Engineer: What is the target, and where does the binder sit on it?

Analyst: It is a DUF1496 domain-containing protein from Gammaproteobacteria, possibly one domain of a longer protein. The site is mostly loop, V51 to V56 and G57 to W64, with M50 and D65 in flanking strands. It is rich in acid (E52, D53, D62, D65), with greasy spots at M50, V56 and W64.

Target sequence: MKIANITFMLIGLSLSFNTYAKEYRGEIQSLGTGSLYGERCEFDSCAVIMVEDSHVGTCGPDSWDFVIRTDTESGKATLSQVLTAYTTGKEVVIGGTGKCDLMSTVESLKYIYFKFK

Engineer: And the starting binder?

Analyst: A 72-residue minibinder that uses helices 3 and 4. Every structure here, and every verdict on binding, is computed; nothing has been measured in a lab.

Starting binder sequence: SIDEEFEEVLRKLAEIVKGDKEHQKTIDEVLKVGPEGFSDKQKEKVVKYFREGKVKEALQLLTKYLLRLKMQ

Co-folded model of the target and the binder:
């Protein structure tokens, strides 16, 4: 009898998305490439990224925190940014998509940039 | 101490996850490793999530920490 009211409340709660990905701010701890991750991935060419282990993302649990598709020019450029951040130790800001659409336990990366000086 | 708080949280989590074989296994393995196998920052984060009532997040962190330990 409050079916319509319950439906509105449930719809409202569903529309209060937990799909908004919190930005990660910090260093890159590791990255992985190769066929092992491509085989786990919807697009056969993916790289995985490890950040601070206290990070709790939208997907998981997994050893890896973010995944990028590397069969596109944008994905390859993103991988270069990650590698540079890893080797320099510089802090980055990572935004995820909030979705687990490339690997079911790893959040897809939307963007990465170096923290402003 | 953070070790005592962490162990207390683990005991409480063990009760919560009774009947959940995967999470029971996770808690059992964390207990075998002991608080010395985790950093203070790791233990603090798990305790914080548990105190906030975020049991799923606390369990996710514990599973992640175990998976990363196995990579080493």

Engineer: Round one swaps two helix 4 residues, R68K and M71A. R68 packs on the target's M50, D53 and S63, hydrogen-bonds to the backbone of V51 and S63, and forms a salt bridge with D65. M71 packs on M50 and W64. Is the double variant worse at binding than the parent sequence?

Analyst: Yes, it is predicted to be far worse, so the parent sequence stays. The model no longer places either new side chain reliably. Lysine keeps the positive charge and alanine loses most of methionine's bulk, but the pair can't be split.

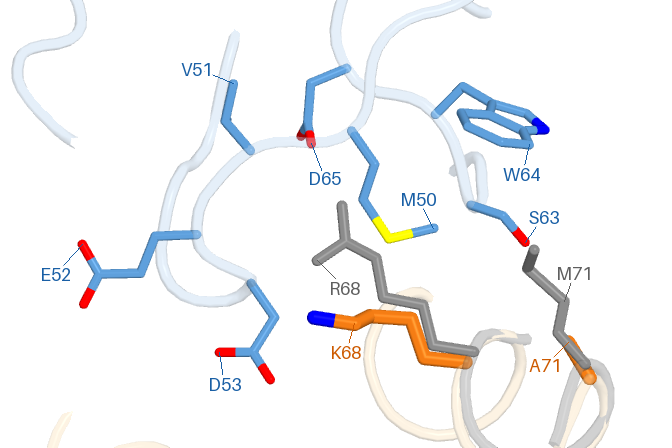
Close-up of R68K and M71A laid onto the earlier design's pose, with the old side chains gray, the new ones orange and the target's residues, including M50, S63, W64 and D65, blue. Here and below, any dashes link polar atoms that lie close in one sampled model; the discussion ignores those that don't recur across predictions.

Engineer: Next, K41E on helix 3 with T63I on helix 4. K41 has a salt bridge with the target's E52, and T63 packs on P61. Is this a neutral change as far as binding goes?

Analyst: Yes, it is predicted to be neutral, and the parent sequence is kept. E41 now sits near D53, a like charge, while I63 still packs on P61. Y65 gains a hydrogen bond to D53's backbone, which may offset some of the lost salt bridge.

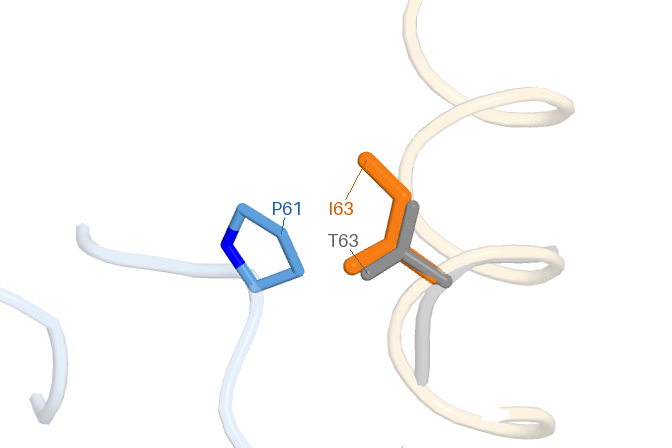
Close-up of T63I beside the target's P61.

Engineer: Now T63Y and Y65H, both on helix 4. T63 lies on P61, and Y65 packs on D53. Does the pair improve binding to the target?

Analyst: No, the prediction is worse binding, and the swaps are dropped. Y63 still covers P61, but H65 has only marginal contact with D53, and neighboring K64 stops packing there too. Histidine's smaller, more polar ring may cover D53 less well, though Y63 could also contribute.

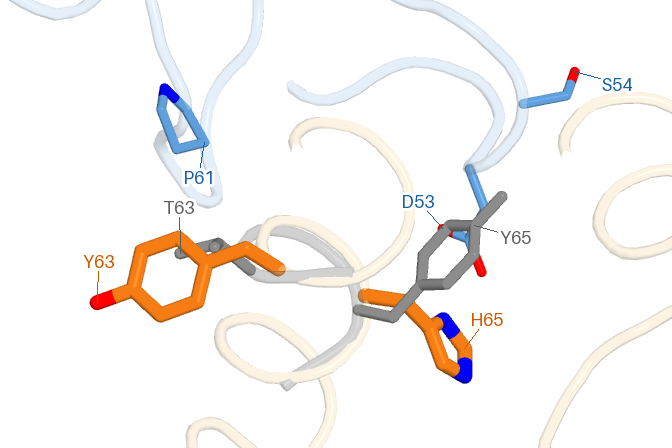
Close-up of T63Y and Y65H near the target's D53, S54 and P61.

Engineer: K45Q on helix 3 comes with Y65F on helix 4. K45 packs on the target's S54 and Y65 on D53. Can you tell me whether that improves or worsens binding?

Analyst: Neither; it looks neutral in the predictions, so the parent sequence doesn't change. Q45 and F65 keep those two contacts. R68 trades its packing on D53 for a salt bridge, and K64 gains a hydrogen bond to D53's backbone. Phenylalanine keeps tyrosine's large ring, which probably preserves the packing.

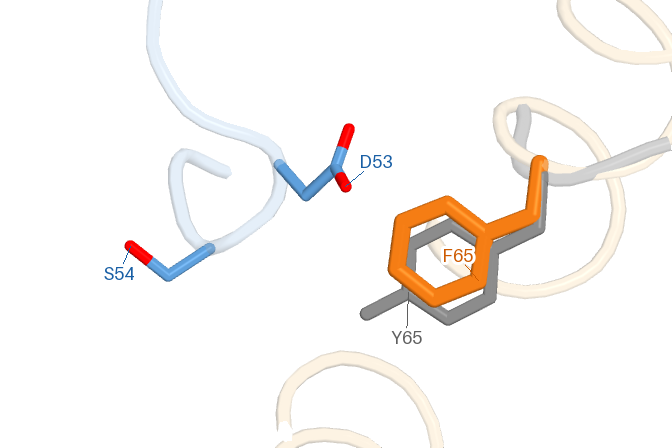
Close-up of Y65F near the target's D53 and S54.

Engineer: K45E alone, then. K45 packs on S54. Does reversing its charge weaken binding?

Analyst: No, it is predicted to strengthen it, and K45E joins the parent sequence. E45 still packs on S54, and K64 gains a hydrogen bond to D53's backbone. That gain may help, but the contacts don't show why glutamate would cause it.

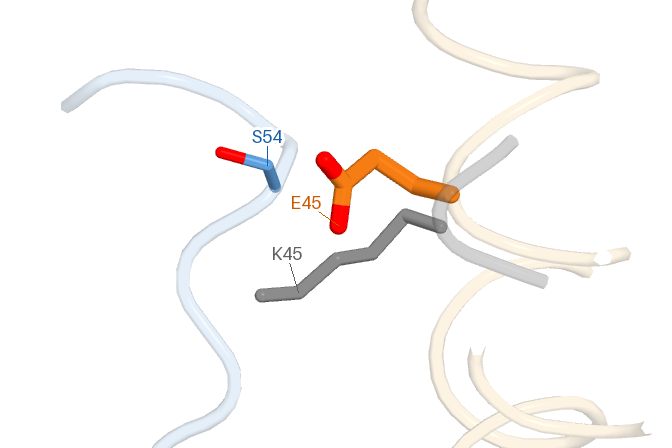
Close-up of K45E beside the target's S54.

Engineer: R68T, also alone. R68 still has its packing, backbone hydrogen bonds and D65 salt bridge. Is binding preserved?

Analyst: No, it is sharply reduced in the predictions, and R68 stays. T68 touches only M50. Around it, Q42 loses both its packing on D53 and its hydrogen bond to it, and K64 loses its bond to D53's backbone. Threonine is probably too short, and it has no charge to pair with D65.

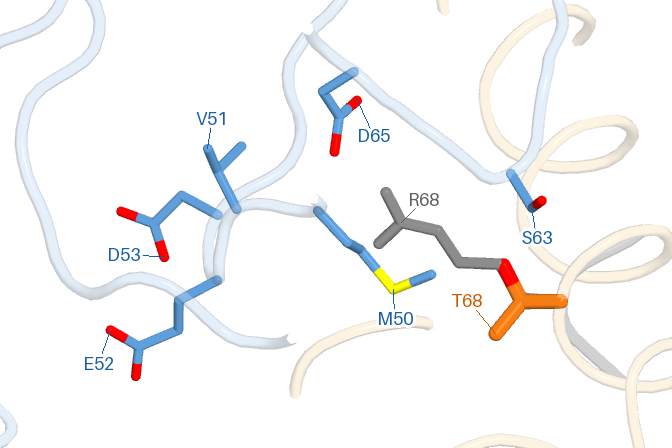
Close-up of R68T near target residues including M50, V51, D53, S63 and D65.

Engineer: L67I on helix 4 looks gentle. L67 packs on the target's D62 and S63. Is the variant worse than the parent sequence?

Analyst: Yes, it is expected to be much worse, so L67 stays. Yet I67 packs on the same two residues. The two side chains match in size and greasiness but differ in shape, and the listed contacts don't explain so large a drop.

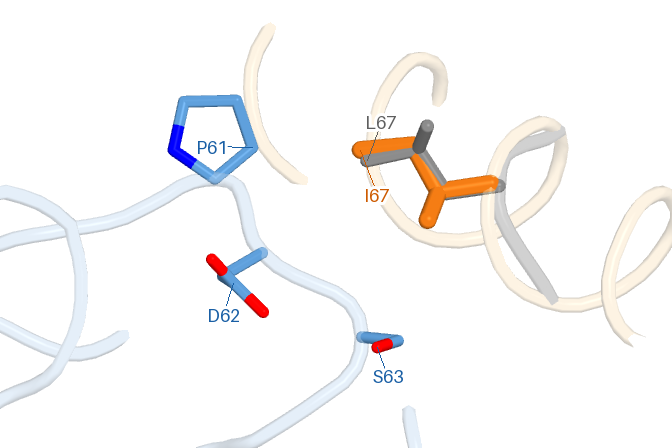
Close-up of L67I near the target's P61, D62 and S63, with the old binder laid onto the new pose.

Engineer: T63L with Y65R puts a positive charge near D53. T63 packs on P61 and Y65 on D53. Is the pair neutral for binding?

Analyst: No, it is detrimental, and by a wide margin in the predictions; neither swap is kept. L63 still covers P61, and both R65 and R68 form salt bridges with D53. Extra charge pairing evidently isn't enough here, and the contacts don't say what goes wrong.

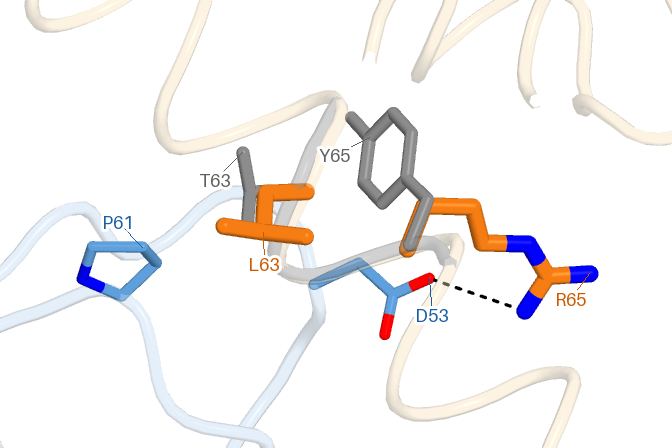
Close-up of T63L and Y65R near the target's D53 and P61.

Engineer: E57F and R68H are both on helix 4. E57 packs on V56, and R68 has its full set of contacts from M50 to D65. Does this pair improve binding?

Analyst: No, predicted binding is far worse, and the parent sequence stands. Neither new side chain gets a dependable placement. Histidine is shorter than arginine and usually less charged, which may cost R68's contacts, but E57F could share the blame.

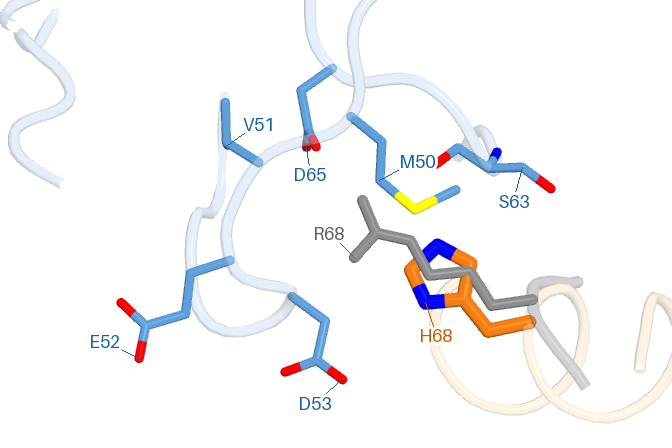
Close-up of R68H laid onto the earlier design's pose, near target residues including M50, D53, S63 and D65.

Engineer: Y49K on helix 3 with E57D on helix 4: both old residues pack on V56. Does that improve or worsen binding?

Analyst: Neither, according to the predictions, and the swaps aren't carried forward. K49 nearly loses V56, while D57 holds it. L61 leaves S54 and K64 loses its contacts with D53, but Y65 and R68 gain polar ones there. Those changes may balance out.

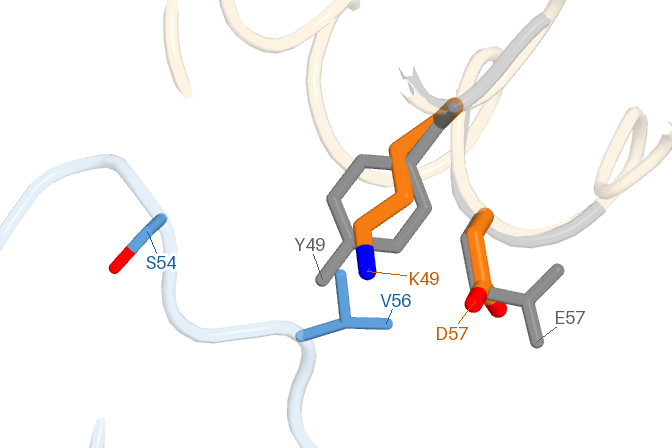
Close-up of Y49K and E57D near the target's S54 and V56, with the old binder laid onto the new pose.

Engineer: E57L and M71R next. E57 packs on V56; M71 packs on M50, S63 and W64. Does the pair weaken binding?

Analyst: Yes, it does, severely by prediction, so both old residues remain. L57 hardly meets V56, Y49 loses it as well, and R71 keeps only W64. A charged arginine is a poor replacement for methionine beside greasy M50, though the pair leaves the blame shared.

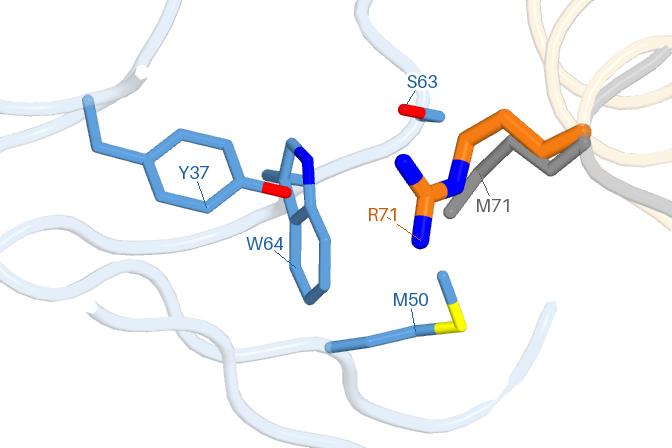
Close-up of M71R near the target's Y37, M50, S63 and W64.

Engineer: T63I returns, now with Y65Q. T63 packs on P61 and Y65 on D53. Is binding preserved?

Analyst: No, it is predicted to be reduced, and the parent sequence keeps T63 and Y65. I63 holds P61, but Q65 scarcely reaches D53, and R68 stops packing there. Glutamine lacks the large ring, which probably matters. T63I was tolerated alongside K41E earlier, so Y65Q is the likelier culprit, not a proven one.

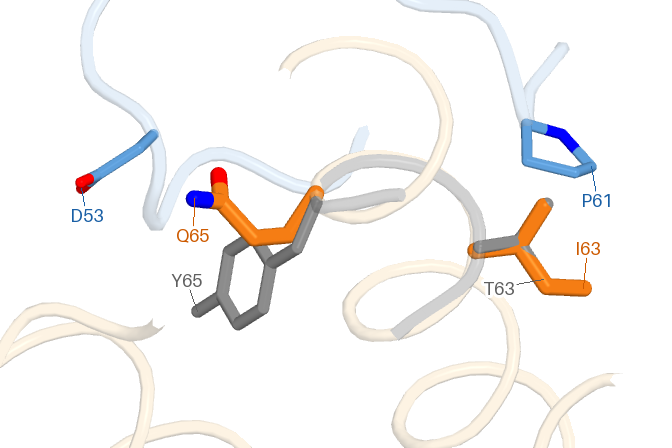
Close-up of T63I and Y65Q near the target's D53 and P61.

Engineer: R68N alone, with the same R68 contacts at stake. Is it worse at binding than the parent sequence?

Analyst: Yes, far worse in the predictions, and arginine stays. N68 has no reliable placement. Asparagine is polar but short and uncharged, so it probably can't replace arginine's reach or its salt bridge with D65.

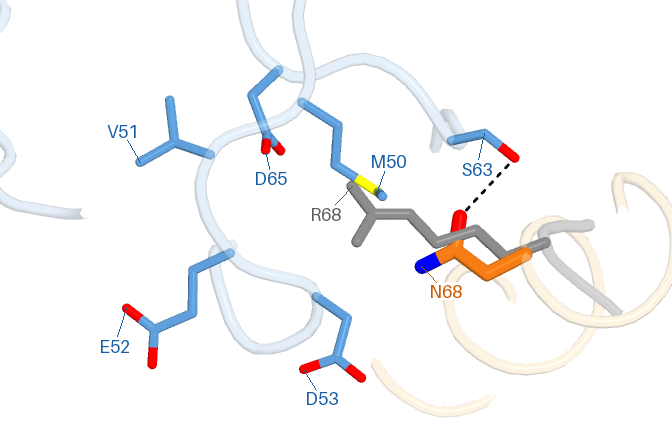
Close-up of R68N near target residues including M50, V51, D53, S63 and D65.

Engineer: V47T on helix 3 with Q60Y on helix 4. V47 has no steady contact, and Q60 only grazes V56, G60 and P61. Is that neutral?

Analyst: No, it is predicted to be beneficial, and both swaps enter the parent sequence. T47 still touches nothing steadily. Y60 packs on V56, G57, G60 and P61, and its side chain hydrogen-bonds to the backbone of G57 and C59. A large ring with a polar hydroxyl suits that mix, so Y60 is the likelier source of the gain.

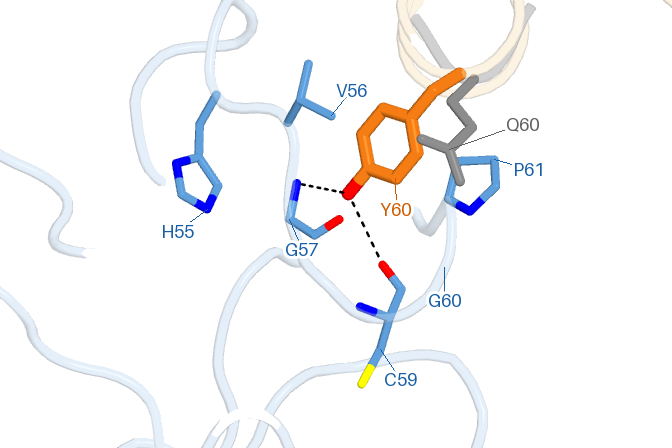
Close-up of Q60Y near the target's H55, V56, G57, C59, G60 and P61.

Engineer: T63K and R68I. T63 packs on P61, and R68 has its packing, hydrogen bonds and salt bridge. Does this improve binding?

Analyst: No, it makes predicted binding worse, and the parent sequence holds. K63 still packs on P61, and I68 still packs on M50, D53 and S63. What I68 can't supply is the hydrogen bonds or the salt bridge, a likely cost. K41, Q42 and M71 also lose contacts.

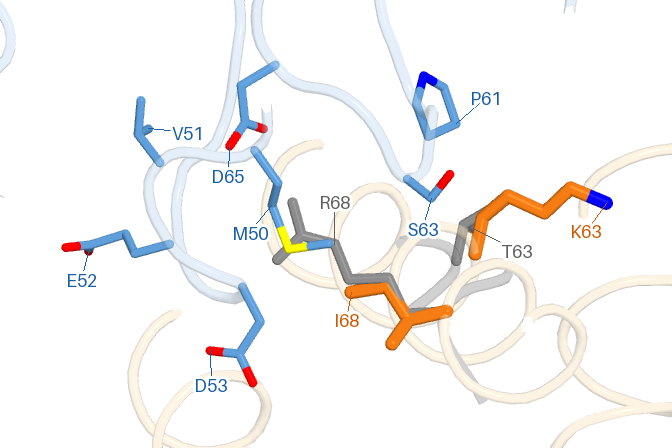
Close-up of T63K and R68I near target residues including M50, D53, P61, S63 and D65.

Engineer: Y60L tests the new tyrosine by itself. Y60 packs on V56, G57, G60 and P61 and bonds to two backbones. Does leucine improve or worsen binding?

Analyst: It worsens it, by a large predicted margin, so Y60 stays. L60 keeps only P61, and K41 loses its salt bridge with E52. Leucine is greasy but has neither the ring nor the hydroxyl, which probably explains much of the loss.

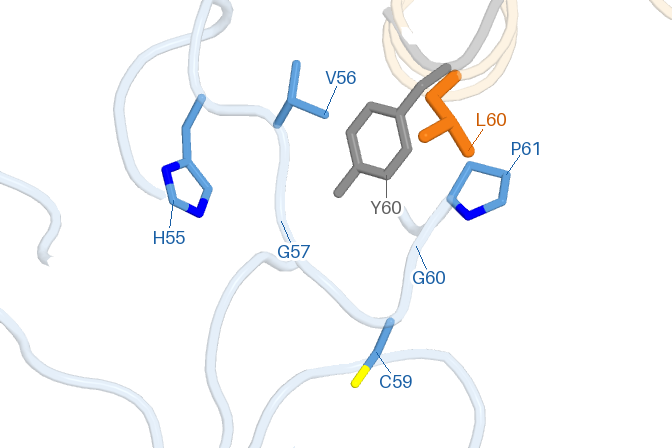
Close-up of Y60L near the target's H55, V56, G57, C59, G60 and P61.

Engineer: Y49H on helix 3 with G53N in the loop before helix 4. Y49 packs on V56; the binder's G53 has no steady contact. Does the pair weaken binding?

Analyst: No, it is predicted to strengthen it, and both swaps are carried forward. H49 makes only slight contact with V56, and N53 touches nothing steadily. The contacts don't explain the gain, and the two swaps can't be separated.

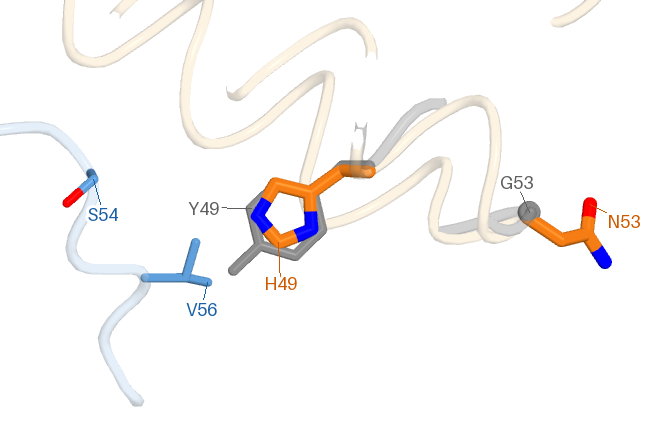
Close-up of Y49H and G53N near the target's S54 and V56.

Engineer: H49F with L67H. H49 only grazes V56; L67 packs on D62 and S63, with a hydrogen bond from its own backbone to S63. Is binding preserved?

Analyst: No, it is greatly reduced in the predictions, and neither swap is kept. F49 packs on V56, and H67 keeps all of L67's listed contacts. Histidine is more polar than leucine, which may matter, but the contacts don't settle it.

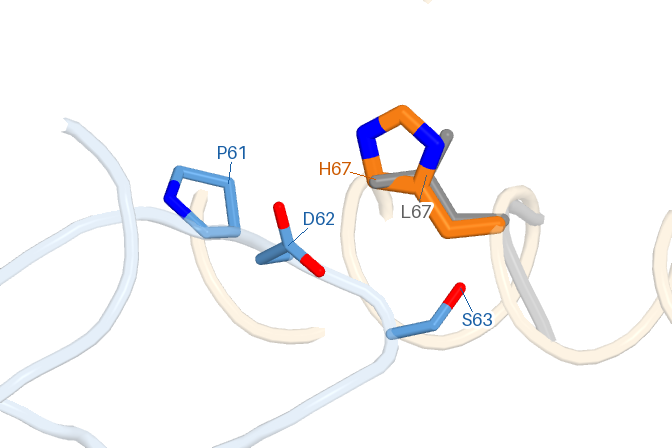
Close-up of L67H near the target's P61, D62 and S63.

Engineer: So which sequence is the overall best?

Analyst: The parent sequence from the Y49H and G53N round. It carries K45E, V47T, Y49H, G53N and Q60Y, and is predicted to bind far better than the start.

Final binder sequence: SIDEEFEEVLRKLAEIVKGDKEHQKTIDEVLKVGPEGFSDKQKEEVTKHFRENKVKEALYLLTKYLLRLKMQ

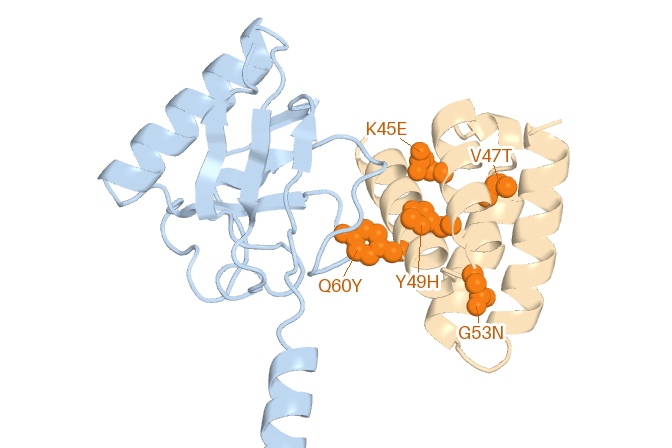
The whole final complex, with the target pale blue, the binder pale orange and the side chains that differ from the start shown as orange spheres.

Engineer: What does this target want from a binder?

Analyst: Above all, the predictions favor arginine at 68: long, positive, and able to pack on M50, D53 and S63 while pairing with D65. Every replacement loses, including T and N on their own. At 60 they favor tyrosine over leucine, for its ring over V56 to P61 and its hydrogen bonds to the loop backbone.

Engineer: And the rest of helix 4?

Analyst: Keep leucine at 67; even isoleucine alone is predicted to cost a lot. At 65, a large ring such as Y or F looks best against D53, while H, Q and R all appear in losing pairs. Methionine at 71 suits M50 and W64, and both pairs that replace it, with A or R, do badly. At 57, D is tolerated in a pair, whereas F and L appear only in poor ones. T63 can probably vary, since each replacement still covers P61, but no swap there beats threonine.

Engineer: Helix 3?

Analyst: It looks more forgiving. Glutamate at 45 is favored on its own evidence. Position 49 doesn't seem to need its V56 contact, and K41's salt bridge looks dispensable in the one pair that removes it. Q42, L61 and K64 also touch the target but are never swapped, so their importance is untested.

Engineer: What should a designer avoid?

Analyst: Trimming or neutralizing R68, and trusting a contact count alone. R65 gains a salt bridge and I67 keeps its packing, yet both variants are predicted to bind far worse.